Reshaping a nanobody against an HdeA/HdeB family chaperone

The target is an HdeA/HdeB family chaperone from Rhodoblastus, and the binder is a nanobody. Every structure and outcome here comes from computer prediction and scoring of the interface, with nothing measured.

Target: MKKTAICLALGLALAPTVSSAQLMIDTTKITCGEFVAMSPADADMVASWFSGWFNQKLGYTLVDLEAFHRNTANIAKYCAANPKDQLFGVVQAAVNQAVKKQ

Starting nanobody: QVQLVESGGGLVQAGGSLRLSCAASGSLSGLLMMGWYRQAPGKQRELVAVISSAGRLYYADSVEGRSTISSDNAKNTVYLQLSSLKPEDTAVYYCNAYILRVGPTREFYTYWGQGTQVTVSS

Modelled complex:
């Protein structure tokens, strides 16, 4: 007797065999130069991850999406002028300034 | 291992325009961005414009609306078009490139051209 099972076969993008293609990112080590060189989609994903990280630390559950996109663009402009800076510190400083204005 | 050669500078009257070119050669693997900086006598070098490898563009406030950065990837050349030039734009303009090489560690390299003089007369 044969059971028909529906399996979702997930095709994984294979990492190059001679490099450790990075499926893991240390968010504390992302530089400004790397952030500016990301595609818009990847930059938004990274910015969203930081937004969630800092909002959880602050106890905030509401996100102003217009402010989020404006702040991401401002960080990207700063990063283009400061490519060696650590992105985590740049975002932390922007969050600290936004909290003070409330 | 990377050479950057600027051209297109010169003397121009206020209100005029110039196009600066930066031809890149050598090993460009890992290129994150190319840009233009300028340095006037007695001042620190300041950013003018950046184009990233993803095609994103950034401008300093002092030149926004008066400048355009672009690239010709077939020629490995980046351009800066300057218009409505002012005497304050007088400076040596430098091309630069920022490259990340990934190996056992991440290594960042910054390369500079020799610069091209822009002089804006009133």
């Amino acid at each position: 007797m044969k059971k028909t099972a529906i399996c979702l076969a997930l095709g994984l993008a294979l990492a190059p065999t001679v490099s450790s293609a990075q499926l893991m990112i240390d968010t504390t080590k992302i530089t400004c130069g790397e952030f500016v060189a990301m595609s818009p989609a990847d930059a938004d994903m990274v910015a969203s991850w930081f937004s969630g990280w800092f909002n959880q630390k602050l106890g905030y559950t509401l996100v102003d999406l217009e402010a989020f996109h404006r702040n991401t663009a401002n960080i990207a402009k700063y990063c283009a002028a400061n490519p060696k800076d650590q992105l985590f510190g740049v975002v932390q400083a922007a969050v600290n300034q936004a909290v003070k204005k409330q | 291992q990377v050479q950057l050669v600027e051209s297109g500078g010169g003397l121009v009257q206020a209100g005029g325009s110039l196009r600066l070119s930066c031809a890149a050669s050598g090993s460009l693997s890992g290129l994150l961005m190319m840009g233009w900086y300028r340095q006037a006598p007695g001042k620190q070098r300041e950013l003018v414009a950046v184009i990233s490898s993803a095609g994103r563009l950034y401008y300093a406030d002092s030149v926004e609306g008066r400048s355009t950065i672009s690239s010709d990837n077939a020629k490995n050349t980046v351009y800066l078009q300057l218009s409505s030039l002012k005497p304050e734009d007088t400076a040596v303009y430098y091309c630069n490139a920022y490259i990340l090489r990934v190996g056992p560690t991440r290594e960042f390299y910054t390369y500079w051209g020799q610069g091209t003089q822009v002089t804006v007369s009133s």

Numbering runs sequentially along each chain and follows no antibody scheme. The nanobody begins against two helical stretches of the target and their adjoining loops. In CDR1, Leu32 rests on target Gly33, Glu34 and Ala37, and Met33 on Val36 and Pro83. In CDR2, Ser52 and Arg56 hydrogen-bond to the target's backbone, while Tyr58 lies across its Val36, Ala76, Lys77 and Ala80. Framework Asp61 and Glu64 form salt bridges with target Lys77, and CDR3 reaches target Glu34 and Pro83.

Each trial makes replacements in the parent, the best nanobody so far, and is compared with it.

Problem 1. What does M33W/R56K do to the starting design?

Solution. It is predicted to bind far more weakly and is dropped. Met33 fits against target Val36 and Pro83, and Arg56 bonds to the backbone of target Phe35 and Met38. The variant has no reliable placement. Tryptophan's bulk or lysine's more limited hydrogen bonding could be responsible.

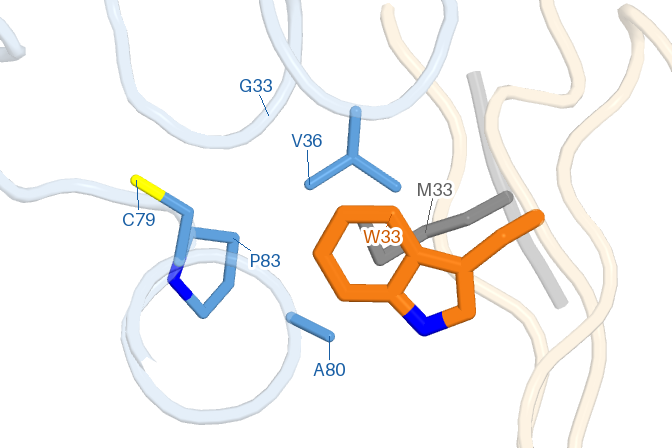
M33W near target Gly33, Val36, Ala80 and Pro83, with the old side chain gray, the new one orange and target residues blue. Each close-up shows one of several predicted models, with close polar atoms joined by dashes; some don't hold up in repeat predictions, and the text doesn't count them.

Problem 2. How does Y98V/L100F, in CDR3, fare?

Solution. It is far inferior by the score, so the parent stays. Tyr98 leans on target Pro83 and Leu100 on target Glu34. With the first shortened and the second enlarged, no trustworthy pose emerges, and the two effects cannot be separated.

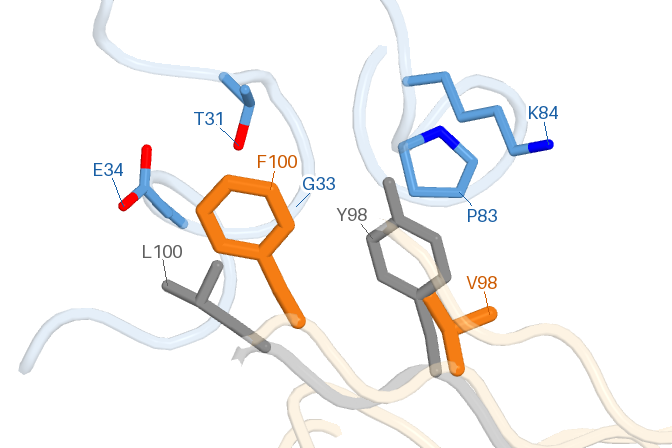
Y98V/L100F beside target Glu34 and Pro83.

Problem 3. What follows from R106W/F108N, also in CDR3?

Solution. The pair is predicted to diminish binding greatly and is discarded. Tryptophan cannot reproduce the salt bridge from Arg106 to target Glu34, while Phe108 has no stable contact to lose. The new complex is too uncertain to show what matters.

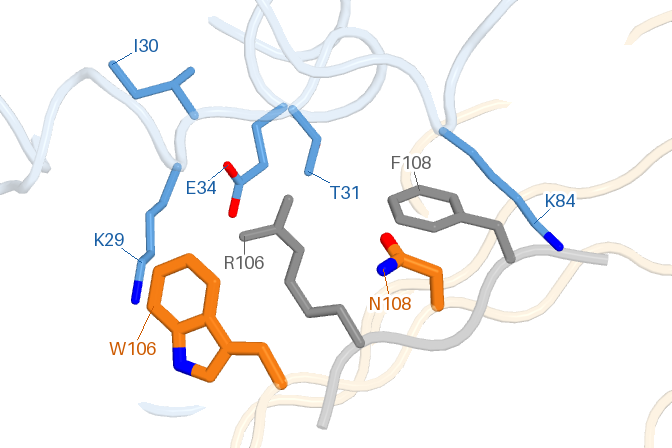
R106W/F108N near target Thr31, Glu34 and Lys84.

Problem 4. What happens with Y98I/F108G?

Solution. Weaker binding is predicted, and the parent stands. The nanobody adopts a different pose, with Ile98 meeting target Asn74 and Lys77 in place of Pro83. Position 108 makes no lasting contact before or after. Either replacement could drive the move.

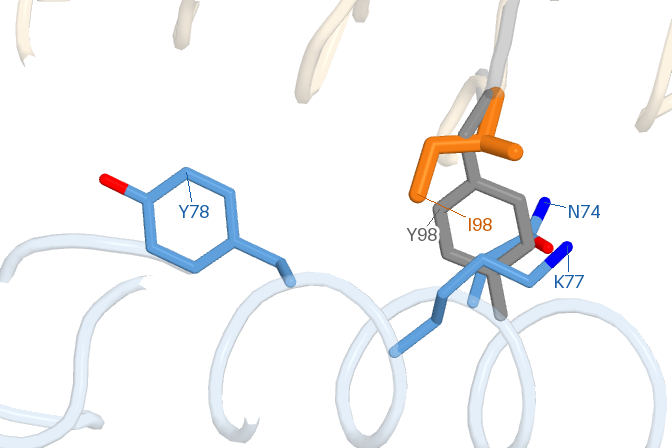
Y98I near target Asn74, Lys77 and Tyr78, with the old binder laid onto the new pose.

Problem 5. What is the effect of L32A, in CDR1?

Solution. This variant is predicted to bind much more weakly and is set aside. Leucine covers target Gly33, Glu34 and Ala37, whereas alanine only grazes Ala37. The binder's Arg56 also loses its bond to the backbone of target Met38. Leucine's fit against this helix probably steadies the wider interface.

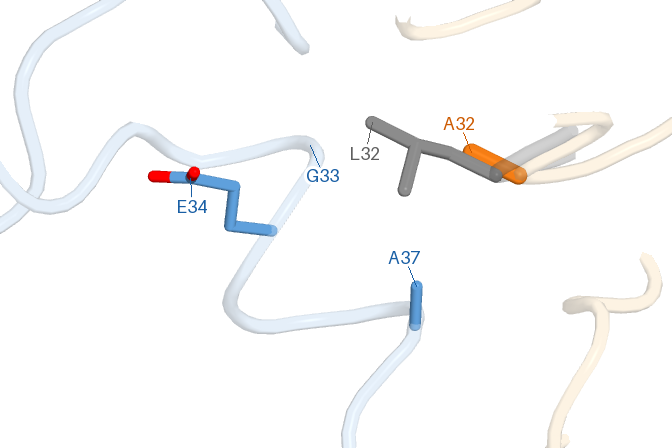
L32A against target Gly33, Glu34 and Ala37.

Problem 6. How does S52G, in CDR2, compare with the parent?

Solution. It is predicted to bind more tightly and becomes the parent. Serine packs against target Val36 and bonds to its backbone; glycine merely brushes Val36 and Ala37. However, binder Ala54 and Arg56 now reach target Ser39, and Leu47 reaches target Ala80, although Tyr58 leaves target Lys77. Removing the side chain may let the loop settle closer, outweighing the lost hydrogen bond.

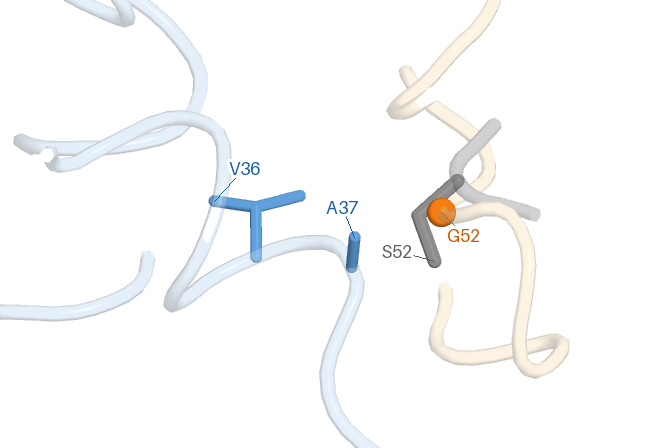
S52G beside target Val36 and Ala37.

Problem 7. What does M33Y/G52H do to this parent?

Solution. Predicted binding falls sharply, and neither replacement is kept. Met33 nestles among target Val36, Ala80 and Pro83, with Gly52 just beside Val36. Rings at both positions may crowd this surface, but there is no dependable pose to confirm it.

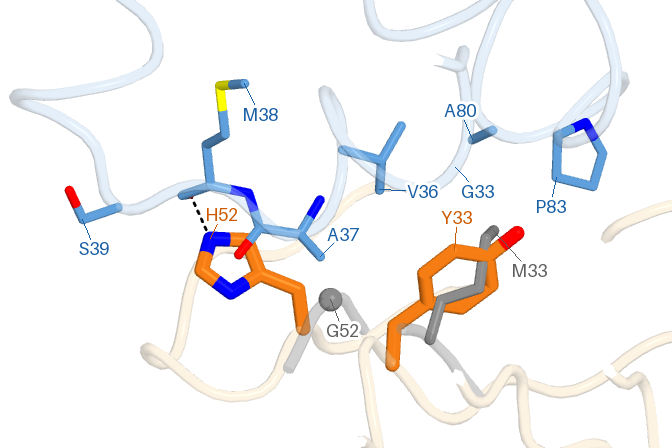
M33Y/G52H near target Val36, Ala37, Ala80 and Pro83.

Problem 8. What comes of F108T on its own?

Solution. The score is about level, so phenylalanine stays. In this parent Phe108 rests on target Thr31, while threonine makes only glancing contact with target Lys84. The ring appears to contribute little here.

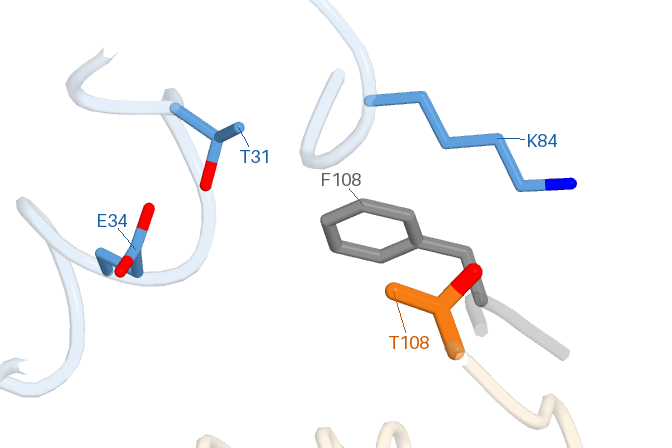
F108T near target Thr31, Glu34 and Lys84.

Problem 9. How does Y58F/G103R fare?

Solution. It is predicted to boost binding, and both replacements are carried forward. Phe58 keeps tyrosine's packing on target Val36, Ala76 and Ala80, a nonpolar patch with little evident use for a hydroxyl. Position 103, in CDR3, has no consistent target contact either way, and binder Leu47 loses target Ala80. The contacts do not explain the gain or show which replacement supplies it.

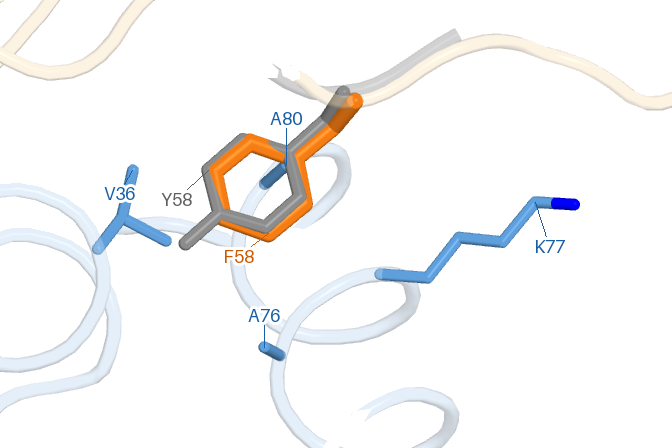
Y58F against target Val36, Ala76, Lys77 and Ala80.

Problem 10. What happens with M33V/R56Y?

Solution. The result is far inferior by the score and is dropped. Val33 touches target Gly33 and Val36 but lacks methionine's reach to Ala80 and Pro83. Tyr56 lies on target Val36 and Ala76, giving up arginine's bond to the Phe35 backbone and its packing on Pro40. The pose shifts, and despite new packing elsewhere, target Lys77 loses its backbone hydrogen bond with binder Tyr59 and its salt bridge with Glu64.

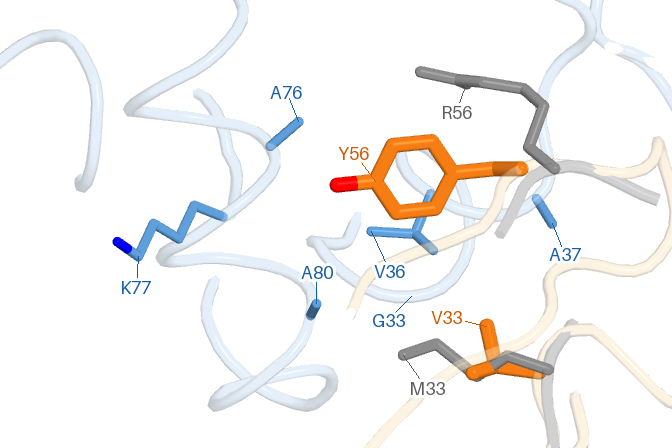
M33V/R56Y near target Gly33, Val36 and Ala76, with the old binder laid onto the new pose.

Problem 11. What is the effect of R106Q/F108S?

Solution. Predicted binding is essentially unchanged, and the parent is retained. Gln106 gives up the salt bridge to target Glu34 and only skims Thr31. Ser108 grazes target Lys84, where phenylalanine now packs against Pro83 and Lys84, and binder Tyr98 picks up Lys84. The salt bridge seems dispensable in this setting, perhaps because water competes for it.

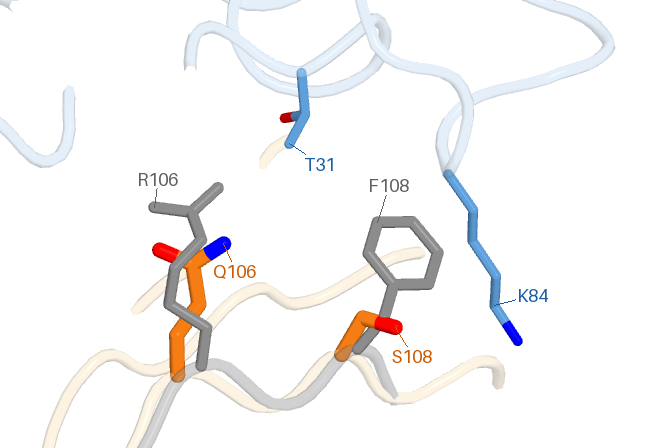
R106Q/F108S near target Thr31 and Lys84, with the old binder laid onto the new pose.

Problem 12. How does L32F/Y59F compare?

Solution. It is predicted to bind more weakly and is not kept. Phe32 loses leucine's hold on target Gly33 and Glu34 and scarcely meets Ala37. Phe59 loses the backbone hydrogen bond to target Lys77, which suggests chain movement, since that bond does not use tyrosine's hydroxyl. Binder Val50 also leaves target Ala80. New contacts from binder Leu31, Leu47 and Ser53 apparently fail to compensate.

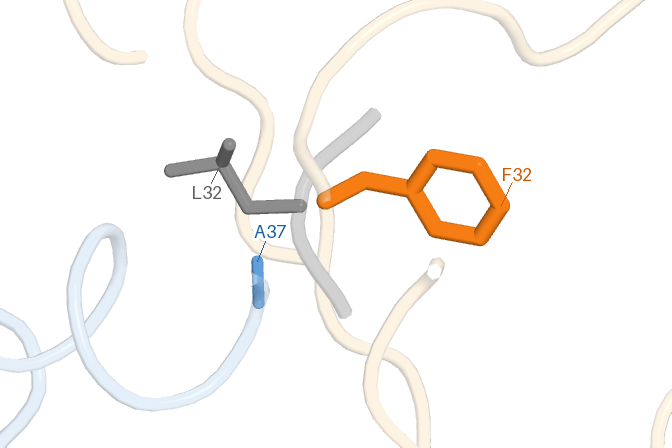
L32F beside target Ala37, with the old binder laid onto the new pose.

Problem 13. What does L32F/Y98L do?

Solution. A large loss of binding is predicted, leaving the parent in place. Phe32 retains target Gly33, Glu34 and Ala37, and Leu98 retains target Pro83, but the pose shifts and binder Leu100 parts from target Glu34. The ring at 32 may fit less comfortably than leucine, though the contacts hardly account for so large a drop.

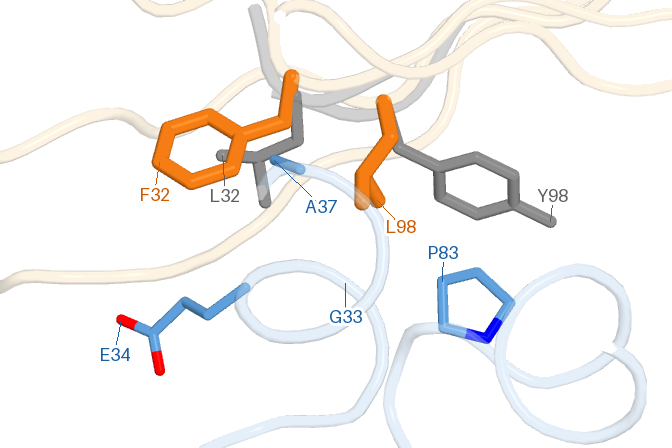
L32F/Y98L against target Gly33, Glu34, Ala37 and Pro83, with the old binder laid onto the new pose.

Problem 14. What follows from M33R/Y98L?

Solution. By the score it is far inferior, and it is discarded. Arg33 keeps target Pro83 but loses methionine's contacts with Val36 and Ala80. Leu98 still meets target Pro83, and binder Ala54 gains a backbone hydrogen bond with target Ala37. A charge in methionine's nonpolar niche is a plausible cause, though this trial does not isolate it.

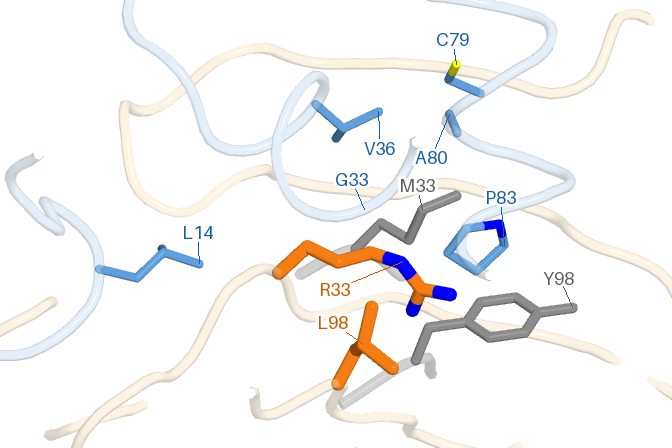
M33R/Y98L near target Val36, Ala80 and Pro83.

Problem 15. How does G52A fare?

Solution. It is predicted to diminish binding, so glycine remains. The added methyl presses on target Val36, which glycine only brushes, and binder Phe58 gains target Lys77. Yet binder Ala54 loses target Ser39. As with serine, even a small side chain seems to hold the loop away.

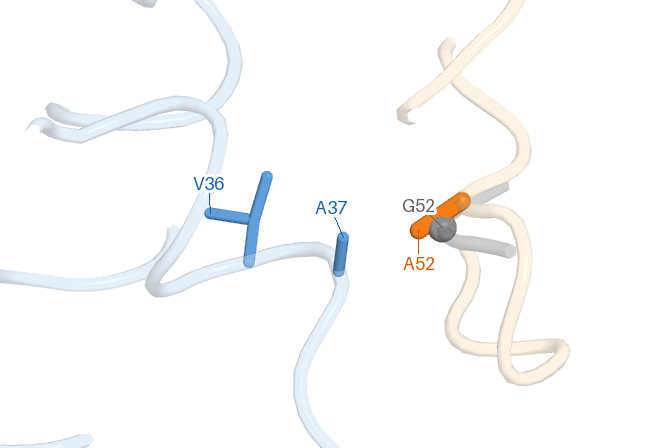
G52A beside target Val36 and Ala37.

Problem 16. What happens with R56Y/F58M, both in CDR2?

Solution. Much weaker binding is predicted, and the parent stays. Tyr56 trades arginine's backbone bond to target Phe35 and its packing on Pro40 for contact with Ala76. Met58 touches target Lys77 and abandons Val36, Ala76 and Ala80, while binder Met33 loses target Pro83. Both polar anchoring and nonpolar cover suffer, so either replacement may contribute.

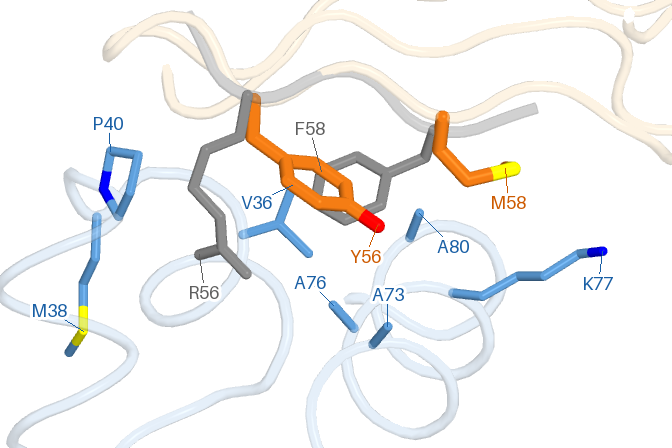
R56Y/F58M near target Val36, Pro40, Ala76, Lys77 and Ala80.

Problem 17. What is the effect of Y98L/F108E?

Solution. The variant is predicted to bind more tightly, and both replacements are kept. Leu98 preserves tyrosine's contact with target Pro83. Where Phe108 packs on target Pro83 and Lys84, Glu108 packs against and hydrogen-bonds to Thr31 and makes a backbone hydrogen bond with Lys84. Binder Ala54 gains a backbone bond with target Ala37, while Leu100 loses target Glu34. The new bonds may outweigh Glu108's proximity to the like-charged target Glu34, but neither replacement is tested alone.

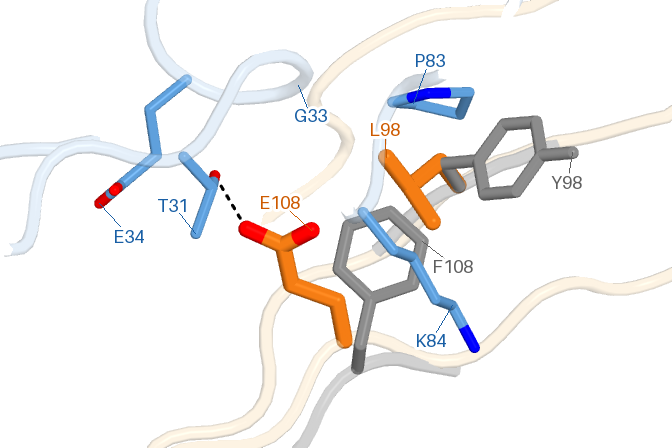
Y98L/F108E near target Thr31, Glu34, Pro83 and Lys84, with the old binder laid onto the new pose.

The best design overall carries S52G/Y58F/Y98L/G103R/F108E. It is far superior to the start by the score, and its interface is predicted with confidence.

Final nanobody: QVQLVESGGGLVQAGGSLRLSCAASGSLSGLLMMGWYRQAPGKQRELVAVIGSAGRLFYADSVEGRSTISSDNAKNTVYLQLSSLKPEDTAVYYCNALILRVRPTREEYTYWGQGTQVTVSS

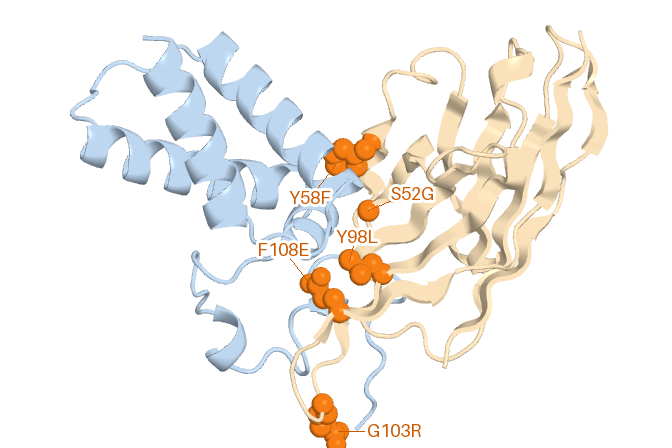
The final complex, with the target pale blue, the binder pale orange and side chains that differ from the start as orange spheres.

Against this target, the predictions favor well-fitted nonpolar side chains over the patch around its Gly33, Val36, Ala37, Ala76, Ala80 and Pro83. On the binder, that means leucine at 32, methionine at 33 and an aromatic ring at 58, supported by Leu47 and Val50. Glycine is preferred at 52, apparently letting CDR2 approach closely. Around this patch, the best design keeps Arg56 bonded to the target's Phe35 and Met38 backbone, and Tyr59, Asp61 and Glu64 engaged with its Lys77.

CDR3 appears more tolerant in places. The Arg106 salt bridge can be lost without evident cost in one pairing, and position 108 accepts several polar residues. Glutamate there, bonding to target Thr31 and Lys84, is favored together with leucine at 98. The predictions argue against shrinking Leu32 or adding a side chain at 52. They also discourage a ring at 32 and any tested substitute for Met33 or Arg56, although that evidence comes only from paired replacements.